Scientist: The site on this ArsR family transcriptional regulator from Halobacteria mixes leucines and prolines with charged and hydroxyl-bearing side chains. How does a 94-residue minibinder cover the greasy parts without stranding the polar ones?

The target is: MSTSETVTSDTSPESGWEPVRELPPSAKLVAKVLEYNGSLTQSQLAEETLLPPRTVRYALSRLEEVGVVESRFSFADARKRIYSLTIE

The starting binder is: SEEEEENEEDKIEARFIIRLLKDPDSDIVFVLILLARFLKRMMKRNLSSEIKKVVRKAKRIFVKIADSDSSKEIRRLIKKAIKLLEKLIKLLSQ

Computed backbone of the complex, before any changes:
Amino acid sequence: MSTSETVTSDTSPESGWEPVRELPPSAKLVAKVLEYNGSLTQSQLAEETLLPPRTVRYALSRLEEVGVVESRFSFADARKRIYSLTIE
Amino acid sequence: SEEEEENEEDKIEARFIIRLLKDPDSDIVFVLILLARFLKRMMKRNLSSEIKKVVRKAKRIFVKIADSDSSKEIRRLIKKAIKLLEKLIKLLSQ
Repeated sequence: MSTSETVTSDTSPESGWEPVRELPPSAKLVAKVLEYNGSLTQSQLAEETLLPPRTVRYALSRLEEVGVVESRFSFADARKRIYSLTIE
Repeated sequence: SEEEEENEEDKIEARFIIRLLKDPDSDIVFVLILLARFLKRMMKRNLSSEIKKVVRKAKRIFVKIADSDSSKEIRRLIKKAIKLLEKLIKLLSQ
């Protein structure tokens, strides 16, 4: 008999979030807002989170450092960076 | 009136957020999201200077909670946020 090779998901909905657990609430807040919205600029994140711009920048830096967030330049305006989660 | 309806809605939302802040089982990040949305709406309303002052104080407390690394400090700041929301409810009732 062959056991079906189940691609058992090692990725529960929260497994990619483990690196975020040790971060401050500001970083967790930014990550959650990105989860709800898909992708956002720094100014949109500050607006959505109500956090000061420097707090948003720091939170994004922490999230990028642990590989949970990535950025790219906006197609519509290459002077703006758009941030999104790398995880599900 | 529209103002009275907005006040009632805002009081209801503030009471809900207070309930969550008091509940030790609440996910603090979720409560912060709700609080941020609420404070954004209040900052956009045409409100008295006294109410605006309370809203600004609540925002400062919100930011401090978000920046805190200490569970003890977060619990202390939550108590301050609750008191500010309670004051806001009273002012909206006048």

Colleague: Every structure and change in binding here is computed, and none is confirmed by measurement. Initially, the binder's second helix lies against target Lys28, Leu29, Lys32, Tyr36, Glu47 and Leu50. Its third helix meets target Ser26, Leu29 and the loop from Leu50 to Pro52. Each step modifies the best design so far, the template, and is judged against it.

Scientist: Binder Ser68, in a loop, grazes target Pro25. With Ser68 to Tyr, is binding tightened or loosened?

Colleague: Loosened, by the look of the prediction, so serine stays. Tyrosine also only grazes Pro25, and the contacts don't explain the loss.

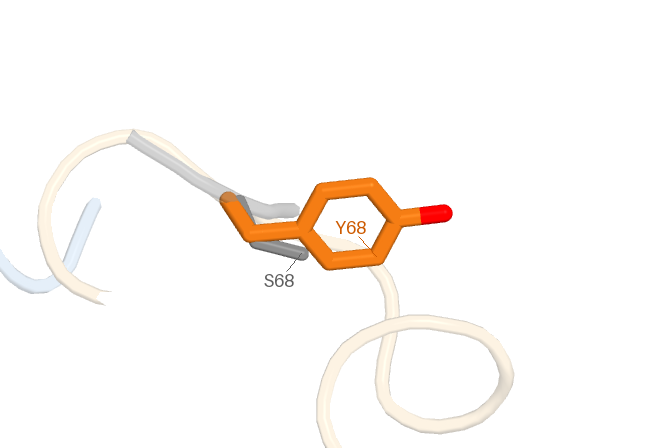
Binder Ser68 to Tyr, with the old side chain gray and the new one orange; target residues, otherwise blue, are too distant to appear. The close-ups each come from a single predicted structure, whose polar contacts are dashed; some don't hold up in repeat predictions, and the text doesn't count them.

Scientist: Binder Leu39 in helix two rests on target Leu50, and binder Phe62 in helix three on target Leu29, Leu50 and Leu51. Is Leu39 to Asp with Phe62 to Tyr likely to hurt?

Colleague: Yes, it is predicted to hurt badly, and the template stands. No reliable bound arrangement emerges. A carboxylate against leucine is plausibly costly, but the two effects can't be separated.

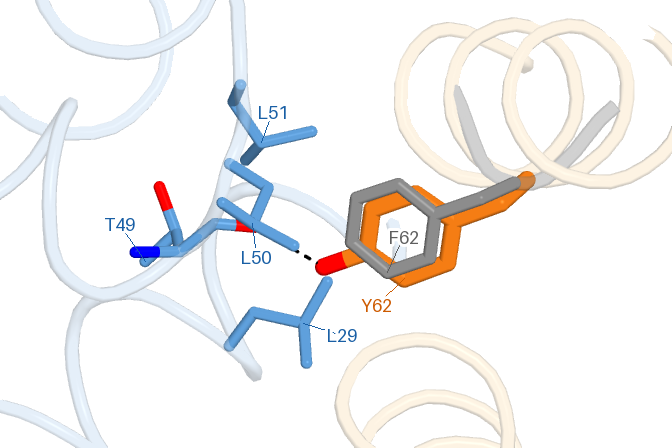
Binder Phe62 to Tyr, with target Leu29, Thr49, Leu50 and Leu51.

Scientist: Binder loop residue Asp69 brushes target Pro24. Gain, loss or no change from Asp69 to Met?

Colleague: Essentially no predicted change, so aspartate remains. Methionine settles against target Leu23 and Pro24, but ordering a flexible side chain may cost what that contact earns.

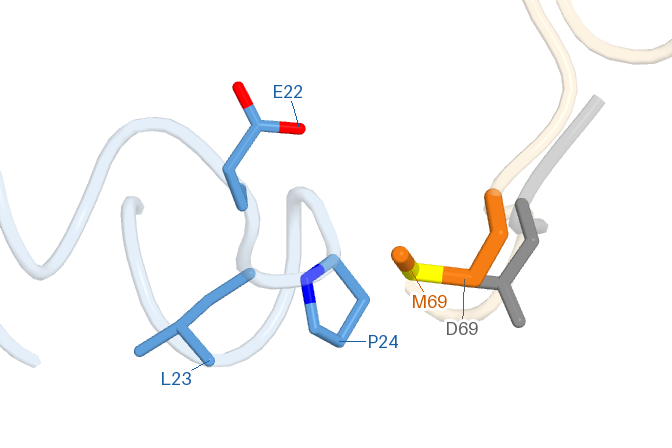
Binder Asp69 to Met, with target Glu22, Leu23 and Pro24.

Scientist: Binder Ala36 in helix two and Lys59 in helix three both touch target Leu50. Does Ala36 to Gly with Lys59 to Pro compromise recognition?

Colleague: Yes, modelled recognition is severely compromised, with no trustworthy placement of the binder, so neither is kept. Glycine and proline both tend to destabilize helices, and either could be responsible.

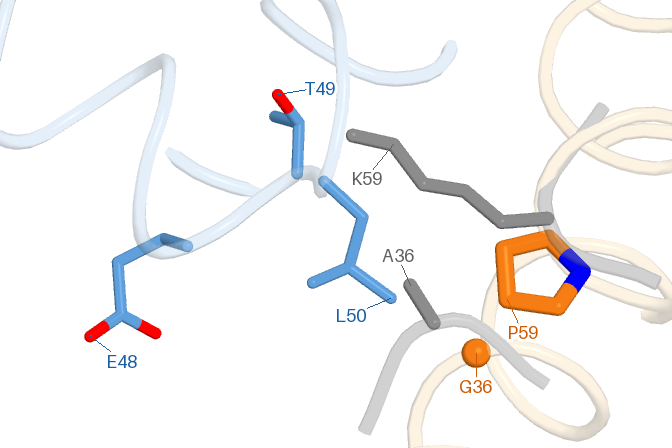
Binder Ala36 to Gly and Lys59 to Pro, with target Glu48, Thr49 and Leu50.

Scientist: Binder Phe30, in helix two, has no consistent target contact. Give me a call on Phe30 to Glu: keep, cut or indifferent?

Colleague: Keep; predicted binding improves, and Glu30 enters the template. It forms a salt bridge with target Lys32 and a hydrogen bond with target Tyr36. A carboxylate can accept from both donors, which probably puts an idle position to work.

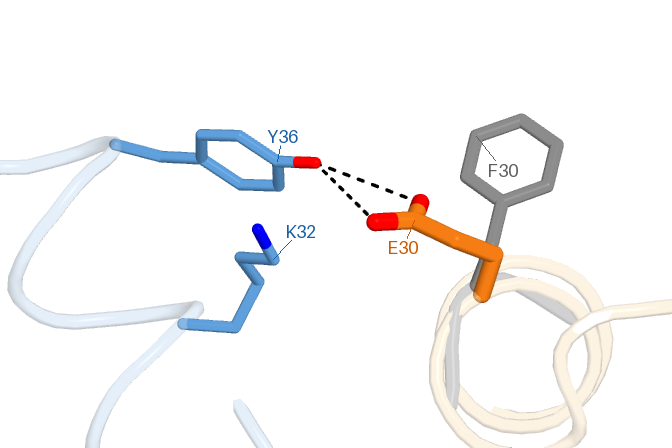
Binder Phe30 to Glu, with target Lys32 and Tyr36.

Scientist: In helix two, binder Ile33 lies against target Leu29, Lys32 and Tyr36, and binder Met43 against target Leu50. With Ile33 to Glu and Met43 to Leu, does the binder hold on as well?

Colleague: No, it is expected to hold less well, and both are dropped. Glu33 still touches Leu29 and bridges to Lys32, but binder Glu30 loses both polar links, and Leu43 scarcely reaches Leu50. Binder Asp67 gains a hydrogen bond to target Thr55. The glutamates may compete for one lysine, though reduced packing could also matter.

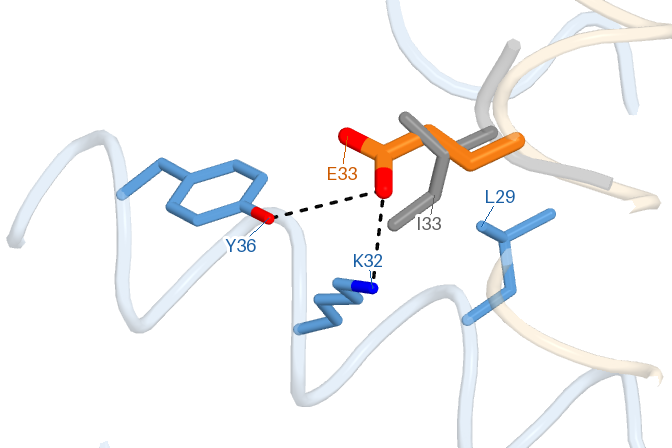
Binder Ile33 to Glu, with target Leu29, Lys32 and Tyr36.

Scientist: Binder Phe62 now contacts target Leu29, Thr49, Leu50 and Leu51. Does Phe62 to His tighten or loosen binding?

Colleague: It tightens in the prediction, so His62 joins the template. Histidine stays against Leu50 and hydrogen-bonds to the backbone of Thr49. Binder Val29 and Leu32 also gain contact with target Leu29, and binder Ala36 with target Thr49. The smaller, polar ring seemingly satisfies the backbone while letting helix two settle closer.

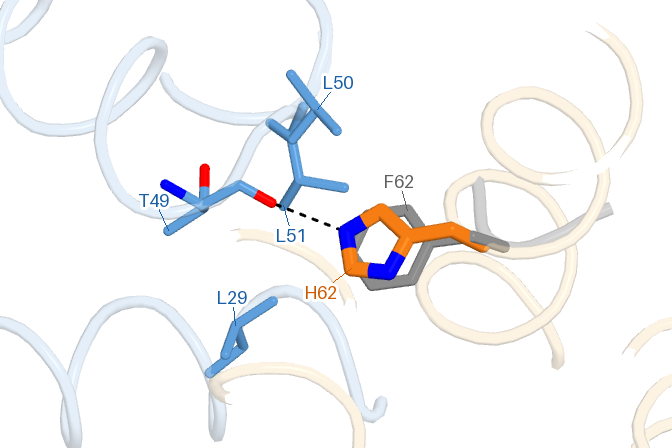
Binder Phe62 to His, with target Leu29, Thr49, Leu50 and Leu51.

Scientist: Binder Val63, in helix three, sits on target Pro52. Is Val63 to Ile likely to hurt?

Colleague: No, the computed interaction stays about the same, and the template keeps valine. Isoleucine covers the same proline, apparently to little extra benefit, while binder Val29 loses contact with target Lys32.

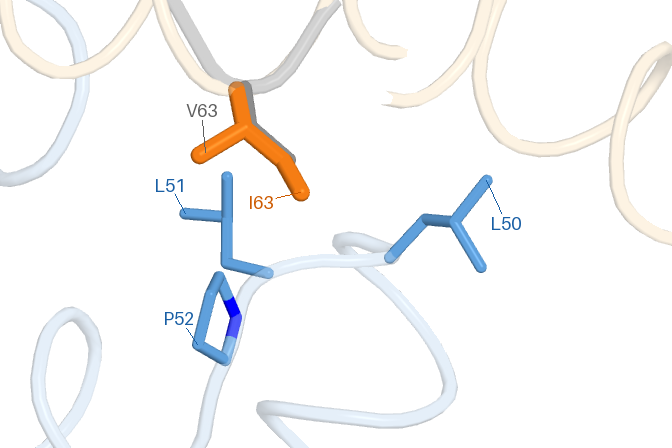
Binder Val63 to Ile, with target Leu50, Leu51 and Pro52.

Scientist: Binder Asp67, in helix three, skims target Ser26 and Thr55. Gain, loss or no change from Asp67 to Ser?

Colleague: No real change is predicted, so it isn't adopted. Serine just skims Thr55, suggesting neither short side chain contributes much.

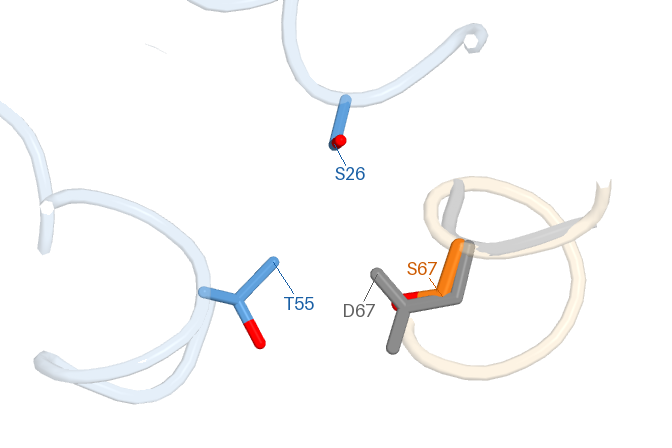
Binder Asp67 to Ser, with target Ser26 and Thr55.

Scientist: Binder Lys40, in helix two, touches target Glu47, hydrogen-bonds to its backbone and pairs with target Glu48. Binder Ala66, in helix three, touches target Leu51 and Ser26, sharing a backbone hydrogen bond with the latter. Does Lys40 to Ser with Ala66 to Pro compromise recognition?

Colleague: Yes, predicted recognition suffers greatly, and the template stands. Ser40 hardly reaches the target. Pro66 lies against target Pro25 and Ser26 but, as a proline, has no amide hydrogen, and the backbone bond disappears. Binder Ile33 and Ala36 gain contact with target Val33 and Leu50 respectively, but the polar losses at either replaced position could outweigh that.

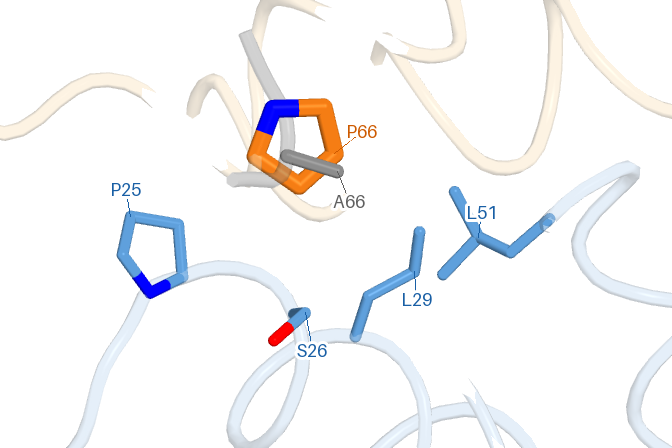
Binder Ala66 to Pro, with target Pro25, Ser26, Leu29 and Leu51.

Scientist: Binder Leu32, in helix two, meets target Leu29, and binder Asp67 still skims target Ser26 and Thr55. With Leu32 to Met and Asp67 to Phe, does it hold on as well?

Colleague: No, its modelled hold is weaker, so both go. Methionine keeps the Leu29 contact and phenylalanine leans on Thr55. The ring offers that hydroxyl no good partner, though either replacement could be at fault.

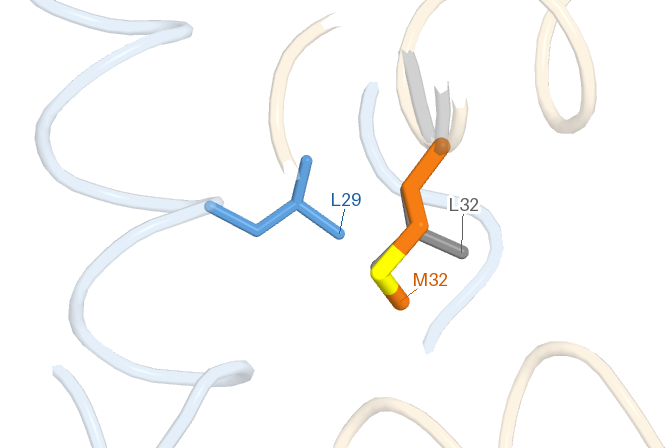
Binder Leu32 to Met beside target Leu29, with the old binder overlaid on the new pose.

Scientist: Binder His62 bonds to the target's Thr49 backbone and touches Leu50, while binder Asp67 has only its glancing contacts. Your call on His62 to Trp with Asp67 to Ser?

Colleague: Cut; predicted binding worsens sharply. Tryptophan covers target Leu29, Leu50 and Leu51 without the hydrogen bond, and Ser67 has no stable contact. Binder Lys40 loses its bridge to target Glu48, and binder Ala66 its packing against target Ser26, while binder Ala36 shifts from target Thr49 to Leu50. Ser67 alone is neutral, so the bulky ring is the likely cause.

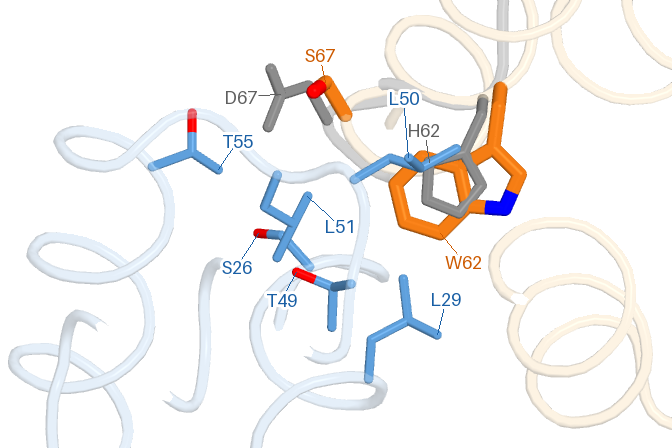
Binder His62 to Trp and Asp67 to Ser, with target Ser26, Leu29, Thr49, Leu50, Leu51 and Thr55.

Scientist: Binder Glu30 engages target Lys32 and Tyr36. With Glu30 to Asp, is binding tightened or loosened?

Colleague: Seemingly neither, as computed, and glutamate stays. The shorter acid keeps the Lys32 bridge but loses Tyr36. Binder Asp27 also pairs with that lysine, perhaps compensating.

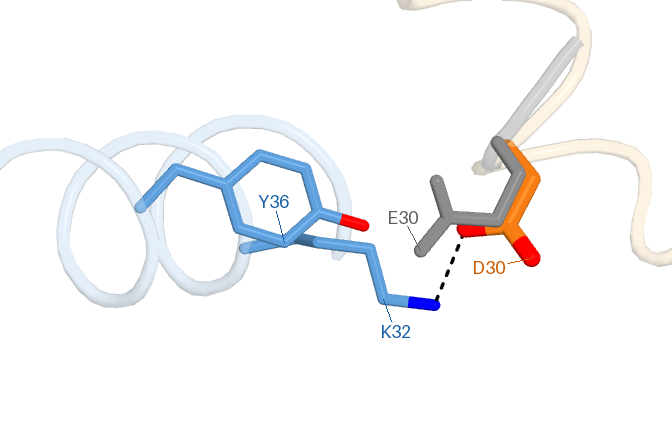
Binder Glu30 to Asp, with target Lys32 and Tyr36.

Scientist: Binder Val63 rests on target Pro52, and binder Asp67 hardly reaches target Ser26 and Thr55. Is Val63 to Ile with Asp67 to Glu likely to hurt?

Colleague: No, it is predicted to help, and both enter the template. Ile63 stays on Pro52, while Glu67 lies against Thr55 and hydrogen-bonds to it. Since Ile63 alone is neutral, glutamate's extra reach probably supplies the gain, though the two may cooperate.

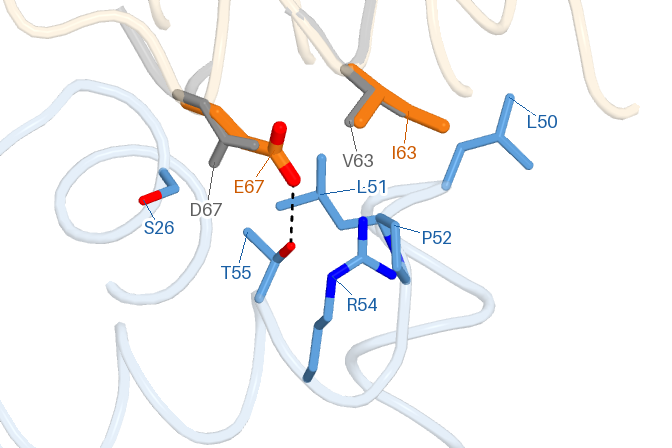
Binder Val63 to Ile and Asp67 to Glu, with target residues including Ser26, Pro52 and Thr55.

Scientist: Binder Leu32 touches target Leu29, and binder Ala36 target Thr49. Gain, loss or no change from Leu32 to Asn with Ala36 to Met?

Colleague: No appreciable predicted change, so the template stands. Asn32 only brushes Leu29, while Met36 spans target Thr49 and Leu50. New contacts form with target Pro25, Tyr36 and the Glu48 backbone, but binder Leu39 and His62 leave Leu50. Gains and losses may cancel.

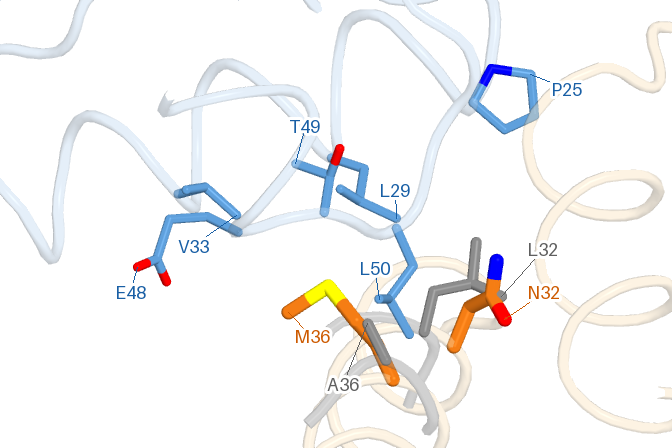
Binder Leu32 to Asn and Ala36 to Met, with target residues including Leu29, Thr49 and Leu50.

Scientist: Binder Glu67 touches and hydrogen-bonds to target Thr55. Does Glu67 to Leu compromise recognition?

Colleague: Yes, modelled recognition weakens, so glutamate stays. Leucine touches Thr55 but cannot bond to it, suggesting the polar link matters. Binder Lys40 and Ala66 also lose contact with target Leu50 and Leu51 respectively.

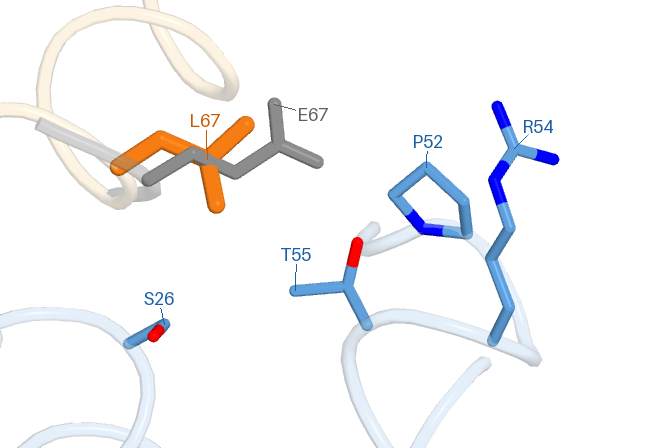
Binder Glu67 to Leu, with target Ser26, Pro52, Arg54 and Thr55.

Scientist: Binder Leu39 lies against target Leu50. Keep, cut or indifferent on Leu39 to Lys?

Colleague: Cut; expected binding is far worse. Lysine still reaches Leu50, while binder Lys40 loses its packing against target Glu47. Burying a charge beside leucine is probably the cost, consistent with the earlier pair containing Asp39.

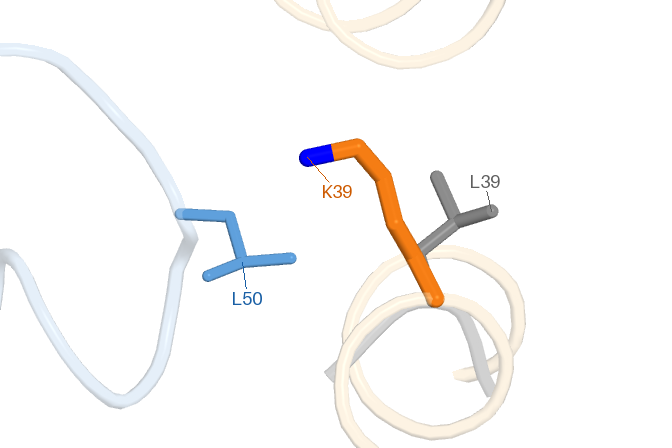
Binder Leu39 to Lys, with target Leu50.

Scientist: Binder Lys40 touches target Glu47 and Leu50, bonds to the Glu47 backbone and bridges to target Glu48. Does the Lys40 to Arg variant hold on as well?

Colleague: Yes, about as well in the prediction, and lysine stays. Arginine preserves those contacts and adds a salt bridge to Glu47, perhaps worth little in competition with water.

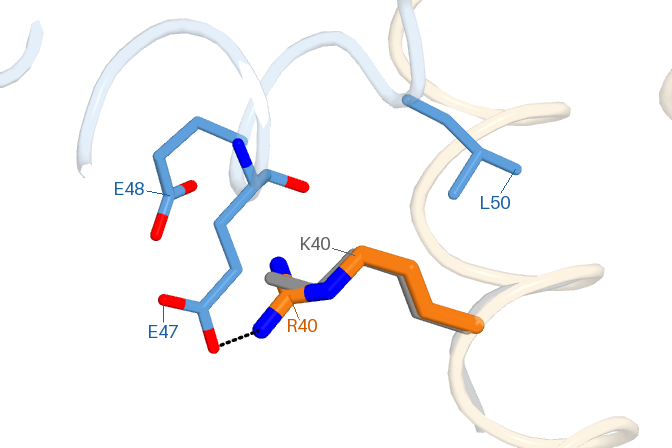
Binder Lys40 to Arg, with target Glu47, Glu48 and Leu50.

Scientist: Which design comes out best overall?

Colleague: The one carrying Phe30 to Glu, Phe62 to His, Val63 to Ile and Asp67 to Glu. It is predicted to bind far better than the start, with a confidently modelled interface.

Its sequence is: SEEEEENEEDKIEARFIIRLLKDPDSDIVEVLILLARFLKRMMKRNLSSEIKKVVRKAKRIHIKIAESDSSKEIRRLIKKAIKLLEKLIKLLSQ

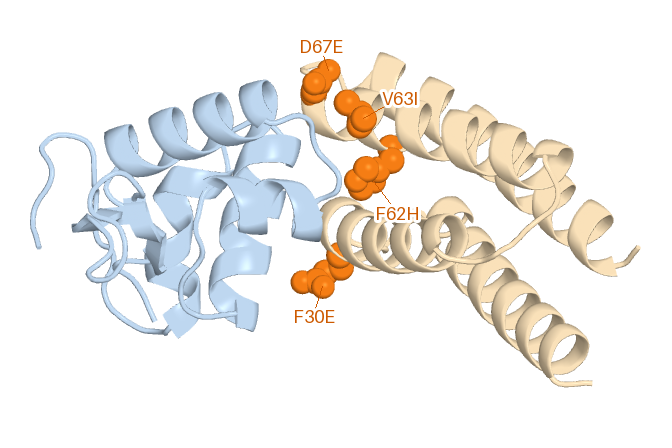
The final complex, with the target pale blue, the binder pale orange and side chains that differ from the start as orange spheres.

Scientist: So what does this target want from a binder?

Colleague: The predictions favor a nonpolar core with well-placed polar partners. Binder Val29, Leu32 and Ile33 cover target Leu29; binder Leu39, Met43 and Lys59 surround target Leu50; and valine or isoleucine at binder position 63 covers target Pro52.

On the binder's polar side, they favor an acid at 30 for target Lys32, lysine or arginine at 40 for target Glu47 and Glu48, histidine at 62 for the target's Thr49 backbone, and glutamate at 67 for target Thr55. Binder Ala66 supplies a backbone bond to target Ser26.

They disfavor charge at binder position 39, an oversized ring at 62, greasy side chains at 67 and tyrosine at 68. On the weaker evidence of paired replacements, they also discourage a second acid at 33, and glycine or proline within the contacting helices.